Designing a minibinder against a Chloroflexota Wzt C-terminal domain-containing protein

Target sequence: MPEYIKGGRMRLGWSVLCNDFERHDDGTLTLERVFTDTALGIPLLSPPPVHVTLNPPVVLVAYWYSESELDQGRYPAVLRVLAPADNQILTEWHFAIDLLSSTSNLTIFHLSDLIFVGDGMYEVHIDVQEFGEWSLVSRNSIFLRKTVQ

Starting binder sequence: MSDEERLYEAEDLEGGYRLFAYGPDDDEPVEVFRLARSLPDDARDLEPANSALLEALERAYRARPGRPLFLEQYDSDGRLVARALLVGVEDDD

The predicted pose of the binder on its target:
Amino acid sequence: MPEYIKGGRMRLGWSVLCNDFERHDDGTLTLERVFTDTALGIPLLSPPPVHVTLNPPVVLVAYWYSESELDQGRYPAVLRVLAPADNQILTEWHFAIDLLSSTSNLTIFHLSDLIFVGDGMYEVHIDVQEFGEWSLVSRNSIFLRKTVQ
Amino acid sequence: MSDEERLYEAEDLEGGYRLFAYGPDDDEPVEVFRLARSLPDDARDLEPANSALLEALERAYRARPGRPLFLEQYDSDGRLVARALLVGVEDDD
């Protein structure tokens, strides 16, 4: 069958940082402890840079959809976590948004393990490729701060 | 004046986001935020739309601490494409 579903147009429904999520049998979703303006403390004894595991956990949940079956496809994407001072890329994850068998898809990113490089706003970006062009479609931020134990 | 059901009609279901909040003993949720519909083609930058949603979540949780929100997203044909329950961060201080 033709794969020239040329629409190829996918949409970010939403992307939200939270502690955890749950998918229910009736298809609904619950996001637990959604982060909106919360700074997370990191109890460190060592100076950065240092690998840390965030507690409580940090998860990015992103919902994607296509406007029609003509727009179904697989879309290359990349998630990046950026450092606060110089936007150095700390993590880069290549993935695909799969809209082949459904007009919607949910992607889950566990961001609890990261490289802490100092206090500040860490940005999480998702770029998606459509028709050979990359565009930034999702931006989230989390403020991380070293705490004294 | 018939103000209650007037404000937004069927076209409010075309694209965009709606956030609802439940009161203590509500049988029916109340819409607390709505973003103008986003069209599937050209002009709309998807990143600004999600940023507006995140700002709306912050405002809603600030106004009603600890209350969950109900998110609905509609496509340009008014079809519901996403539904989620969003539980905010509880103040543990």

All structures and binding effects here are computed predictions, not experimental measurements.

1. The starting binder is the first template, the design against which a variant is judged. What do V81L/A84V/V87K, all in its fourth strand, do? Prediction: the variant far outperforms it in silico and becomes the template. Leu81 keeps a backbone hydrogen bond to target Tyr63 and adds packing against Tyr63 and Tyr65. Val84 nestles among target Trp14, Leu29 and Leu31, where alanine made little contact. Lys87 preserves the backbone pairing and adds a salt bridge to target Glu32. Any of these gains could contribute.

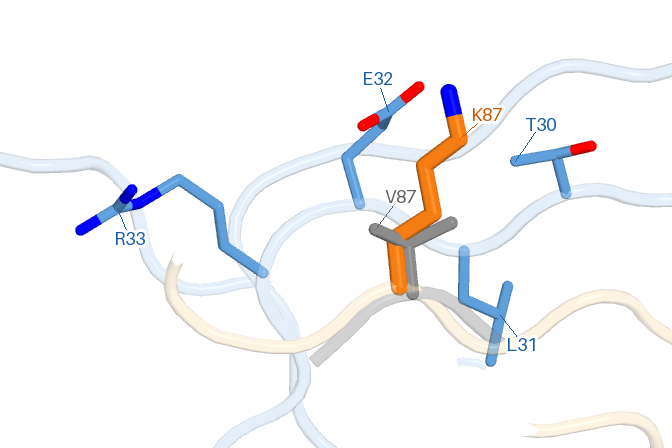
V87K beside target Thr30, Leu31, Glu32 and Arg33, with the old side chain gray, the new one orange and target residues blue. Each close-up shows one of several predicted models, with close polar atoms joined by dashes; the text counts only contacts that most of the models share.

2. How does N50F, in the binder's second helix, fare? Prediction: binding is far weaker, and the complex cannot be modelled reliably. Asn50 lies against target Leu12 and Trp14 and hydrogen-bonds to Ser15's backbone and side chain. Phenylalanine cannot make those bonds and is probably too bulky.

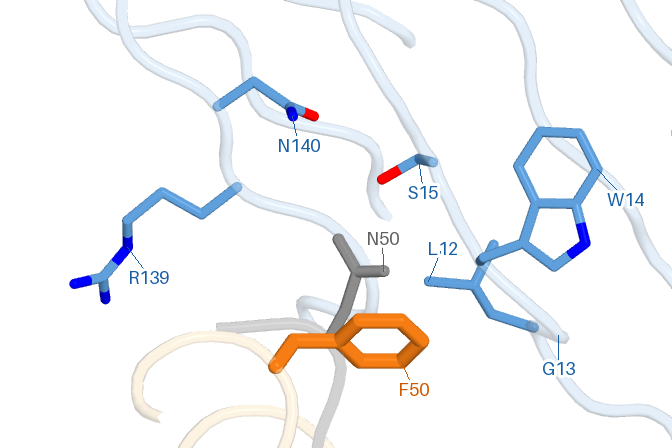
N50F overlaid on the template's pose, near target Leu12, Trp14 and Ser15.

3. What follows from L85I in the fourth strand? Prediction: binding is essentially unchanged, and the template stays. Both side chains touch target Thr30, and the backbone bonds to Leu29 and Leu31 persist. Isoleucine also reaches target Thr28, while binder Gln73 loses contact with target Tyr63.

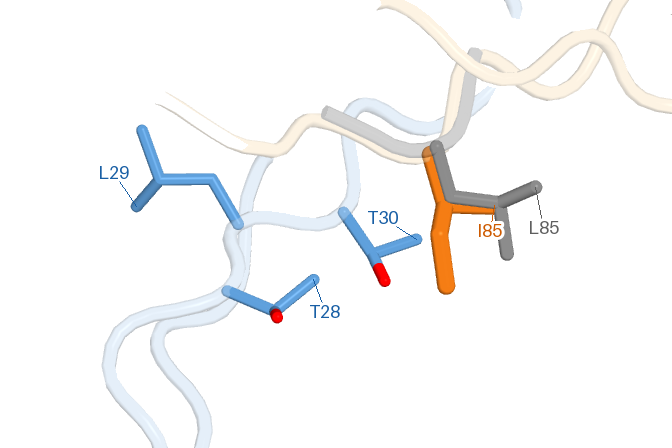
L85I beside target Thr28, Leu29 and Thr30.

4. How does E47I/V84I, in the second helix and fourth strand, compare? Prediction: it underperforms in silico and is dropped. Ile47 still lies along target Leu136, Val137 and Arg139 and adds Ser138, but forfeits glutamate's salt bridge to Arg139. Ile84 touches the same residues as valine. The lost charge pair is a plausible cause, though crowding at 84 could also matter.

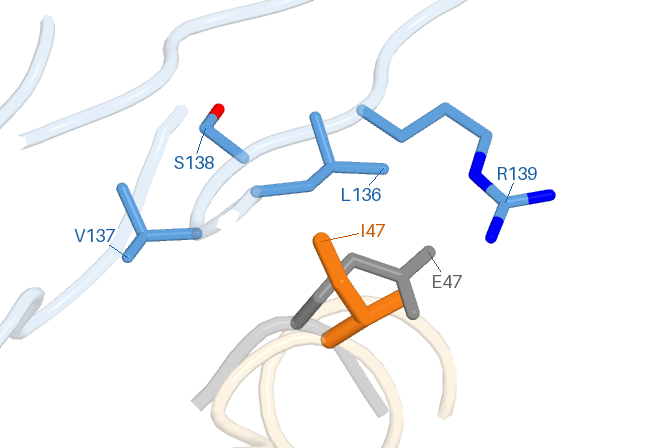
E47I beside target Leu136, Val137, Ser138 and Arg139.

5. What about L57V/G88Y, in the second helix and the loop after the fourth strand? Prediction: binding is weaker, so neither mutation is kept. Valine loses Leu57's faint contact with target Thr36. Tyr88 only grazes target Val34 and Thr36, much as glycine grazed Arg33 and Val34. Binder Gln73 also leaves target Tyr63. These small changes do not clearly explain the decline.

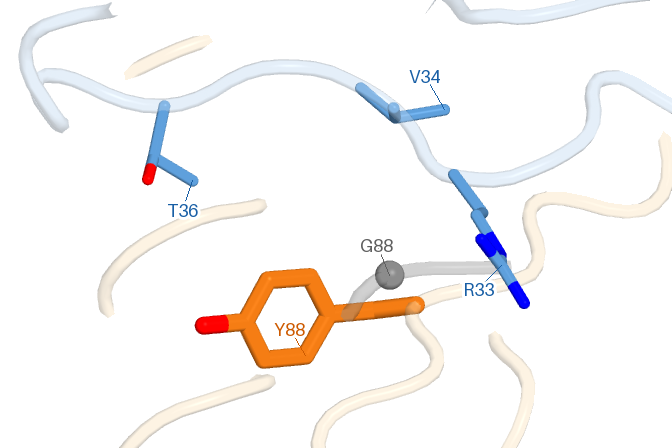
G88Y near target Arg33, Val34 and Thr36.

6. What happens with Y17L/L85I, in the first and fourth strands? Prediction: binding is stronger, making this the new template. Leu17 gives up tyrosine's packing and hydrogen bond with target Gly13, merely brushing Gly13 and Trp14. Ile85 again adds target Thr28. Elsewhere, binder Leu46 gains target Val137, and binder Ser76 loses its bond to target Glu67. Since L85I alone was neutral, Y17L probably helps, although its contacts do not show why.

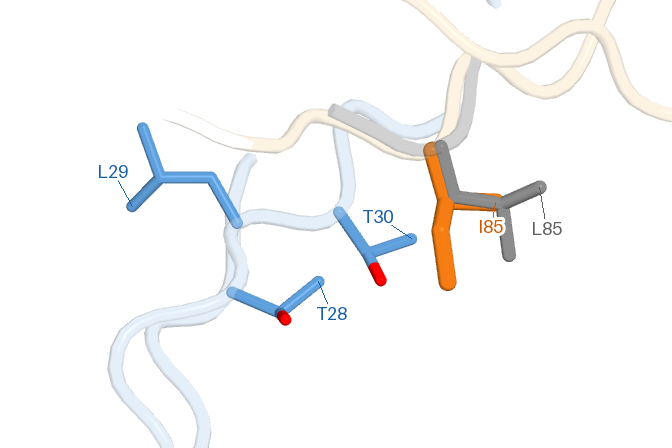
L85I beside target Thr28, Leu29 and Thr30.

7. How does the binder respond to P40W/N50S/L57S, one loop mutation and two in the second helix? Prediction: it underperforms badly in silico, and the template stands. Trp40 reaches target Arg11, where proline had no stable contact, and Ser57 meets target Phe35 in place of leucine's glancing contacts. Ser50, however, loses both bonds to target Ser15, and the binder shifts position. Serine may be too short to replace asparagine, but its effect is not isolated.

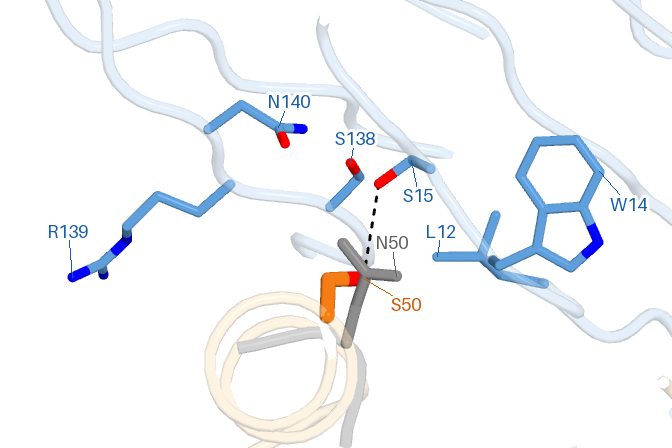
N50S near target Leu12, Trp14 and Ser15.

8. What does E58R, a charge reversal in the second helix, do? Prediction: binding hardly changes, and Glu58 stays. Both residues rest against target Thr36 and Asp37, and arginine turns a like-charge approach to Asp37 into a salt bridge. Water may screen the charges enough that the pairing matters little.

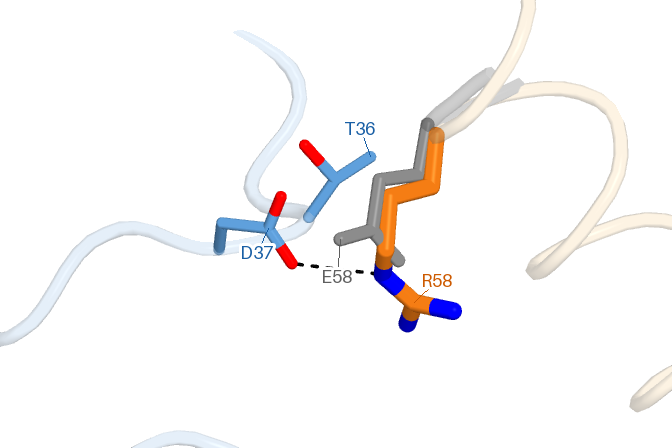
E58R beside target Thr36 and Asp37.

9. How does L39E/E58T, in a loop and the second helix, perform? Prediction: it is level with the template in silico and is not adopted. Residue 39 only skims target Arg11 either way. Thr58 still touches target Thr36 and Asp37, without the like charge. Other contacts are traded: binder Gln73 gains a hydrogen bond to target Tyr65, for example, while binder Asn50 loses one to target Ser15. Again, charge at 58 seems unimportant.

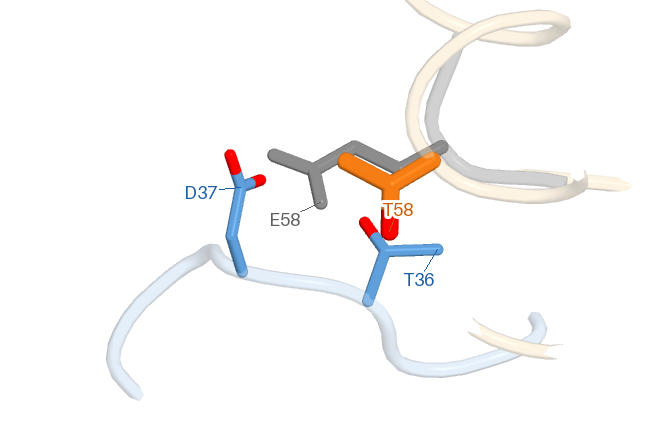
E58T beside target Thr36 and Asp37.

10. What comes of V84N/I85E/G88D, in and just beyond the fourth strand? Prediction: binding is much weaker, and all three are discarded. Asn84 hydrogen-bonds to target Leu29's backbone but loses valine's contacts with Trp14 and Leu31. Glu85 keeps the strand pairing and bonds to target Thr30 but leaves Thr28, while Asp88 scarcely reaches target Arg33. The new bonds probably cannot repay the lost hydrophobic packing.

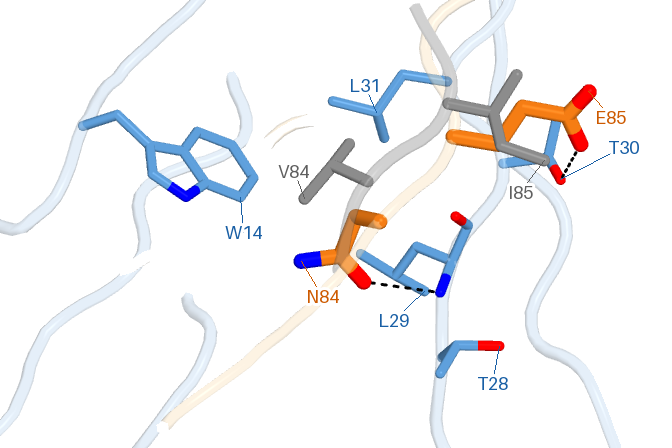
I85E and V84N among target Trp14, Thr28, Leu29, Thr30 and Leu31.

11. Where does A43Q/L54K/L86F, spanning a loop, the second helix and the fourth strand, leave the binder? Prediction: it falls far below the template in silico and is set aside. Residue 43 makes no lasting contact in either form. Lys54 hydrogen-bonds to target Asn140 and the Arg139 backbone, which leucine only brushed. Phe86 retains leucine's partners, target Leu31 and Val34. Meanwhile, binder Leu46 loses target Arg11 and Val137, and binder Glu47 loses target Leu136. Extra bulk at 86 or charge at 54 may disturb the fit.

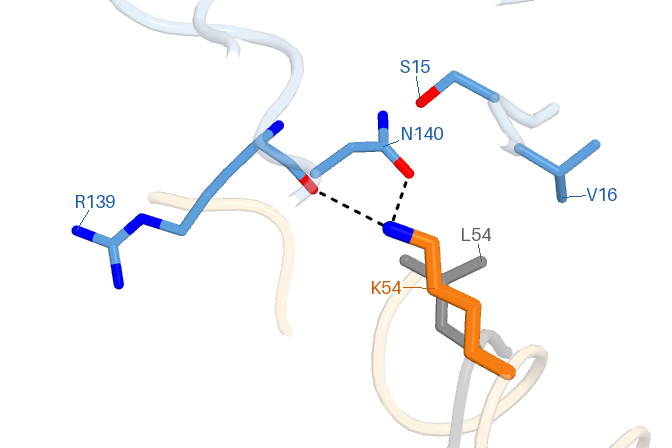
L54K near target Ser15, Val16, Arg139 and Asn140.

12. What is the effect of the loop mutation R44Y? Prediction: binding is comparable, so Arg44 remains. Tyrosine removes a positive charge near target Arg9 but makes only fleeting contact with Ser135 and Leu136, apparently too little to matter.

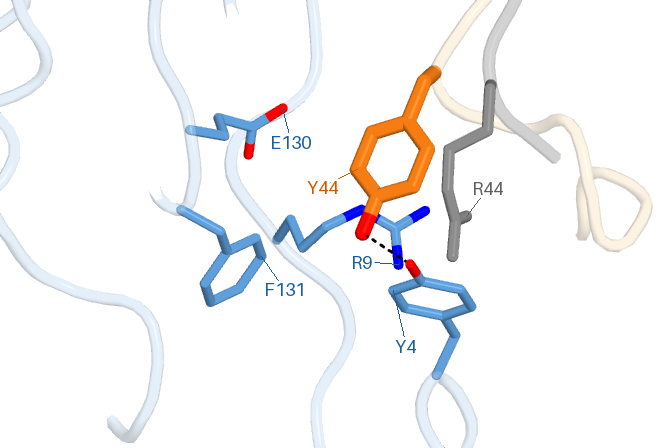
R44Y near target Tyr4, Arg9, Glu130 and Phe131.

13. How does L46V/E47L/V84R, in the second helix and fourth strand, turn out? Prediction: it greatly underperforms in silico, yields no trustworthy complex and is rejected. In the template, Leu46 touches target Arg11 and Val137, Glu47 pairs with target Arg139, and Val84 sits among target Trp14, Leu29 and Leu31. Forcing a long, charged arginine into that hydrophobic site is a likely problem, perhaps compounded by losing the salt bridge.

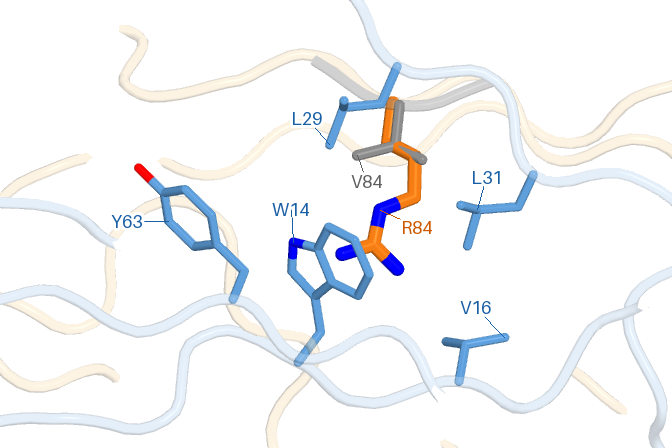
V84R overlaid on the template's pose, among target Trp14, Leu29 and Leu31.

14. What does L86K do in the fourth strand? Prediction: binding is far weaker, with no dependable placement of the binder, so Leu86 stays. Leucine rests against target Leu31 and Val34. Lysine would presumably bury a charge there without a partner.

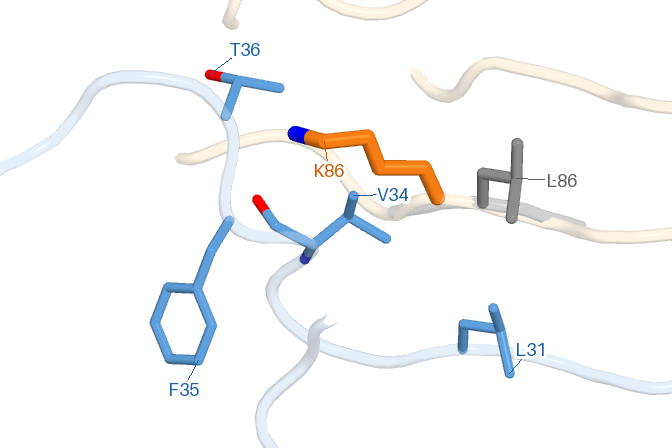
L86K overlaid on the template's pose, near target Leu31, Val34, Phe35 and Thr36.

15. How does L46E, in the second helix, compare? Prediction: it outperforms the template in silico and replaces it. Glutamate keeps leucine's contacts with target Arg11 and Val137 and adds Leu12. Binder Arg37 and Arg44 gain hydrogen bonds to the backbones of target Leu12 and Met10, respectively. Negative charge may suit this arginine-rich surroundings, although Glu46 forms no salt bridge with the target.

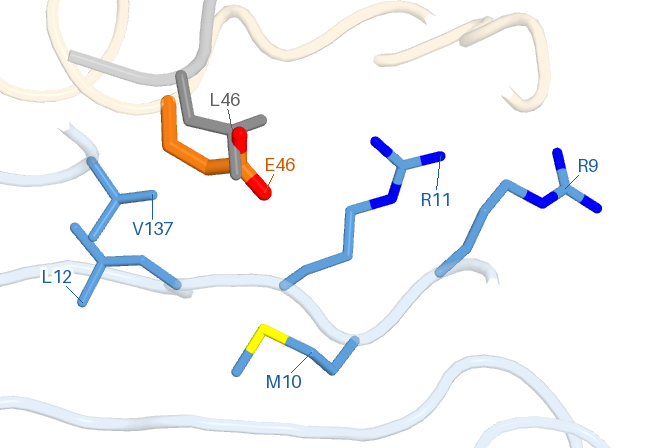
L46E beside target Arg9, Met10, Arg11, Leu12 and Val137.

The best design carries Y17L/L46E/V81L/A84V/L85I/V87K, and its predicted binding is far stronger than the starting binder's.

Final binder sequence: MSDEERLYEAEDLEGGLRLFAYGPDDDEPVEVFRLARSLPDDARDEEPANSALLEALERAYRARPGRPLFLEQYDSDGRLLARVILKGVEDDD

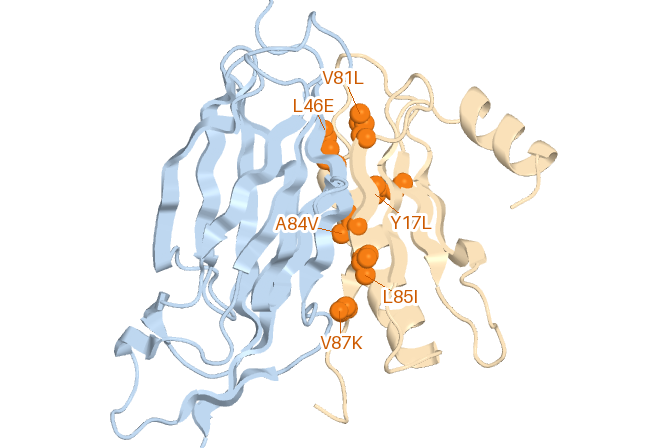
The final complex, with the target pale blue, the binder pale orange and side chains that differ from the start as orange spheres.

The predictions favor a binder whose fourth strand pairs with the target backbone from Leu29 to Val34. Binder positions 84 and 86 suit modest hydrophobic side chains, valine and leucine, facing the patch formed by target Trp14, Leu29, Leu31 and Val34. Leu81 against target Tyr63 and Tyr65, and Lys87 beside target Glu32, belong to the favored set, though neither was tested alone.

In the second helix, the predictions favor Asn50 bonding to target Ser15, Glu47 pairing with target Arg139, and glutamate at 46. Leucine appears preferable to tyrosine at 17, while the substitutions tried at 44 and 58 make little difference. They disfavor polar or charged residues in the hydrophobic patch, a bulky ring at 50 and, less certainly, serine at 50 or loss of the acid at 47.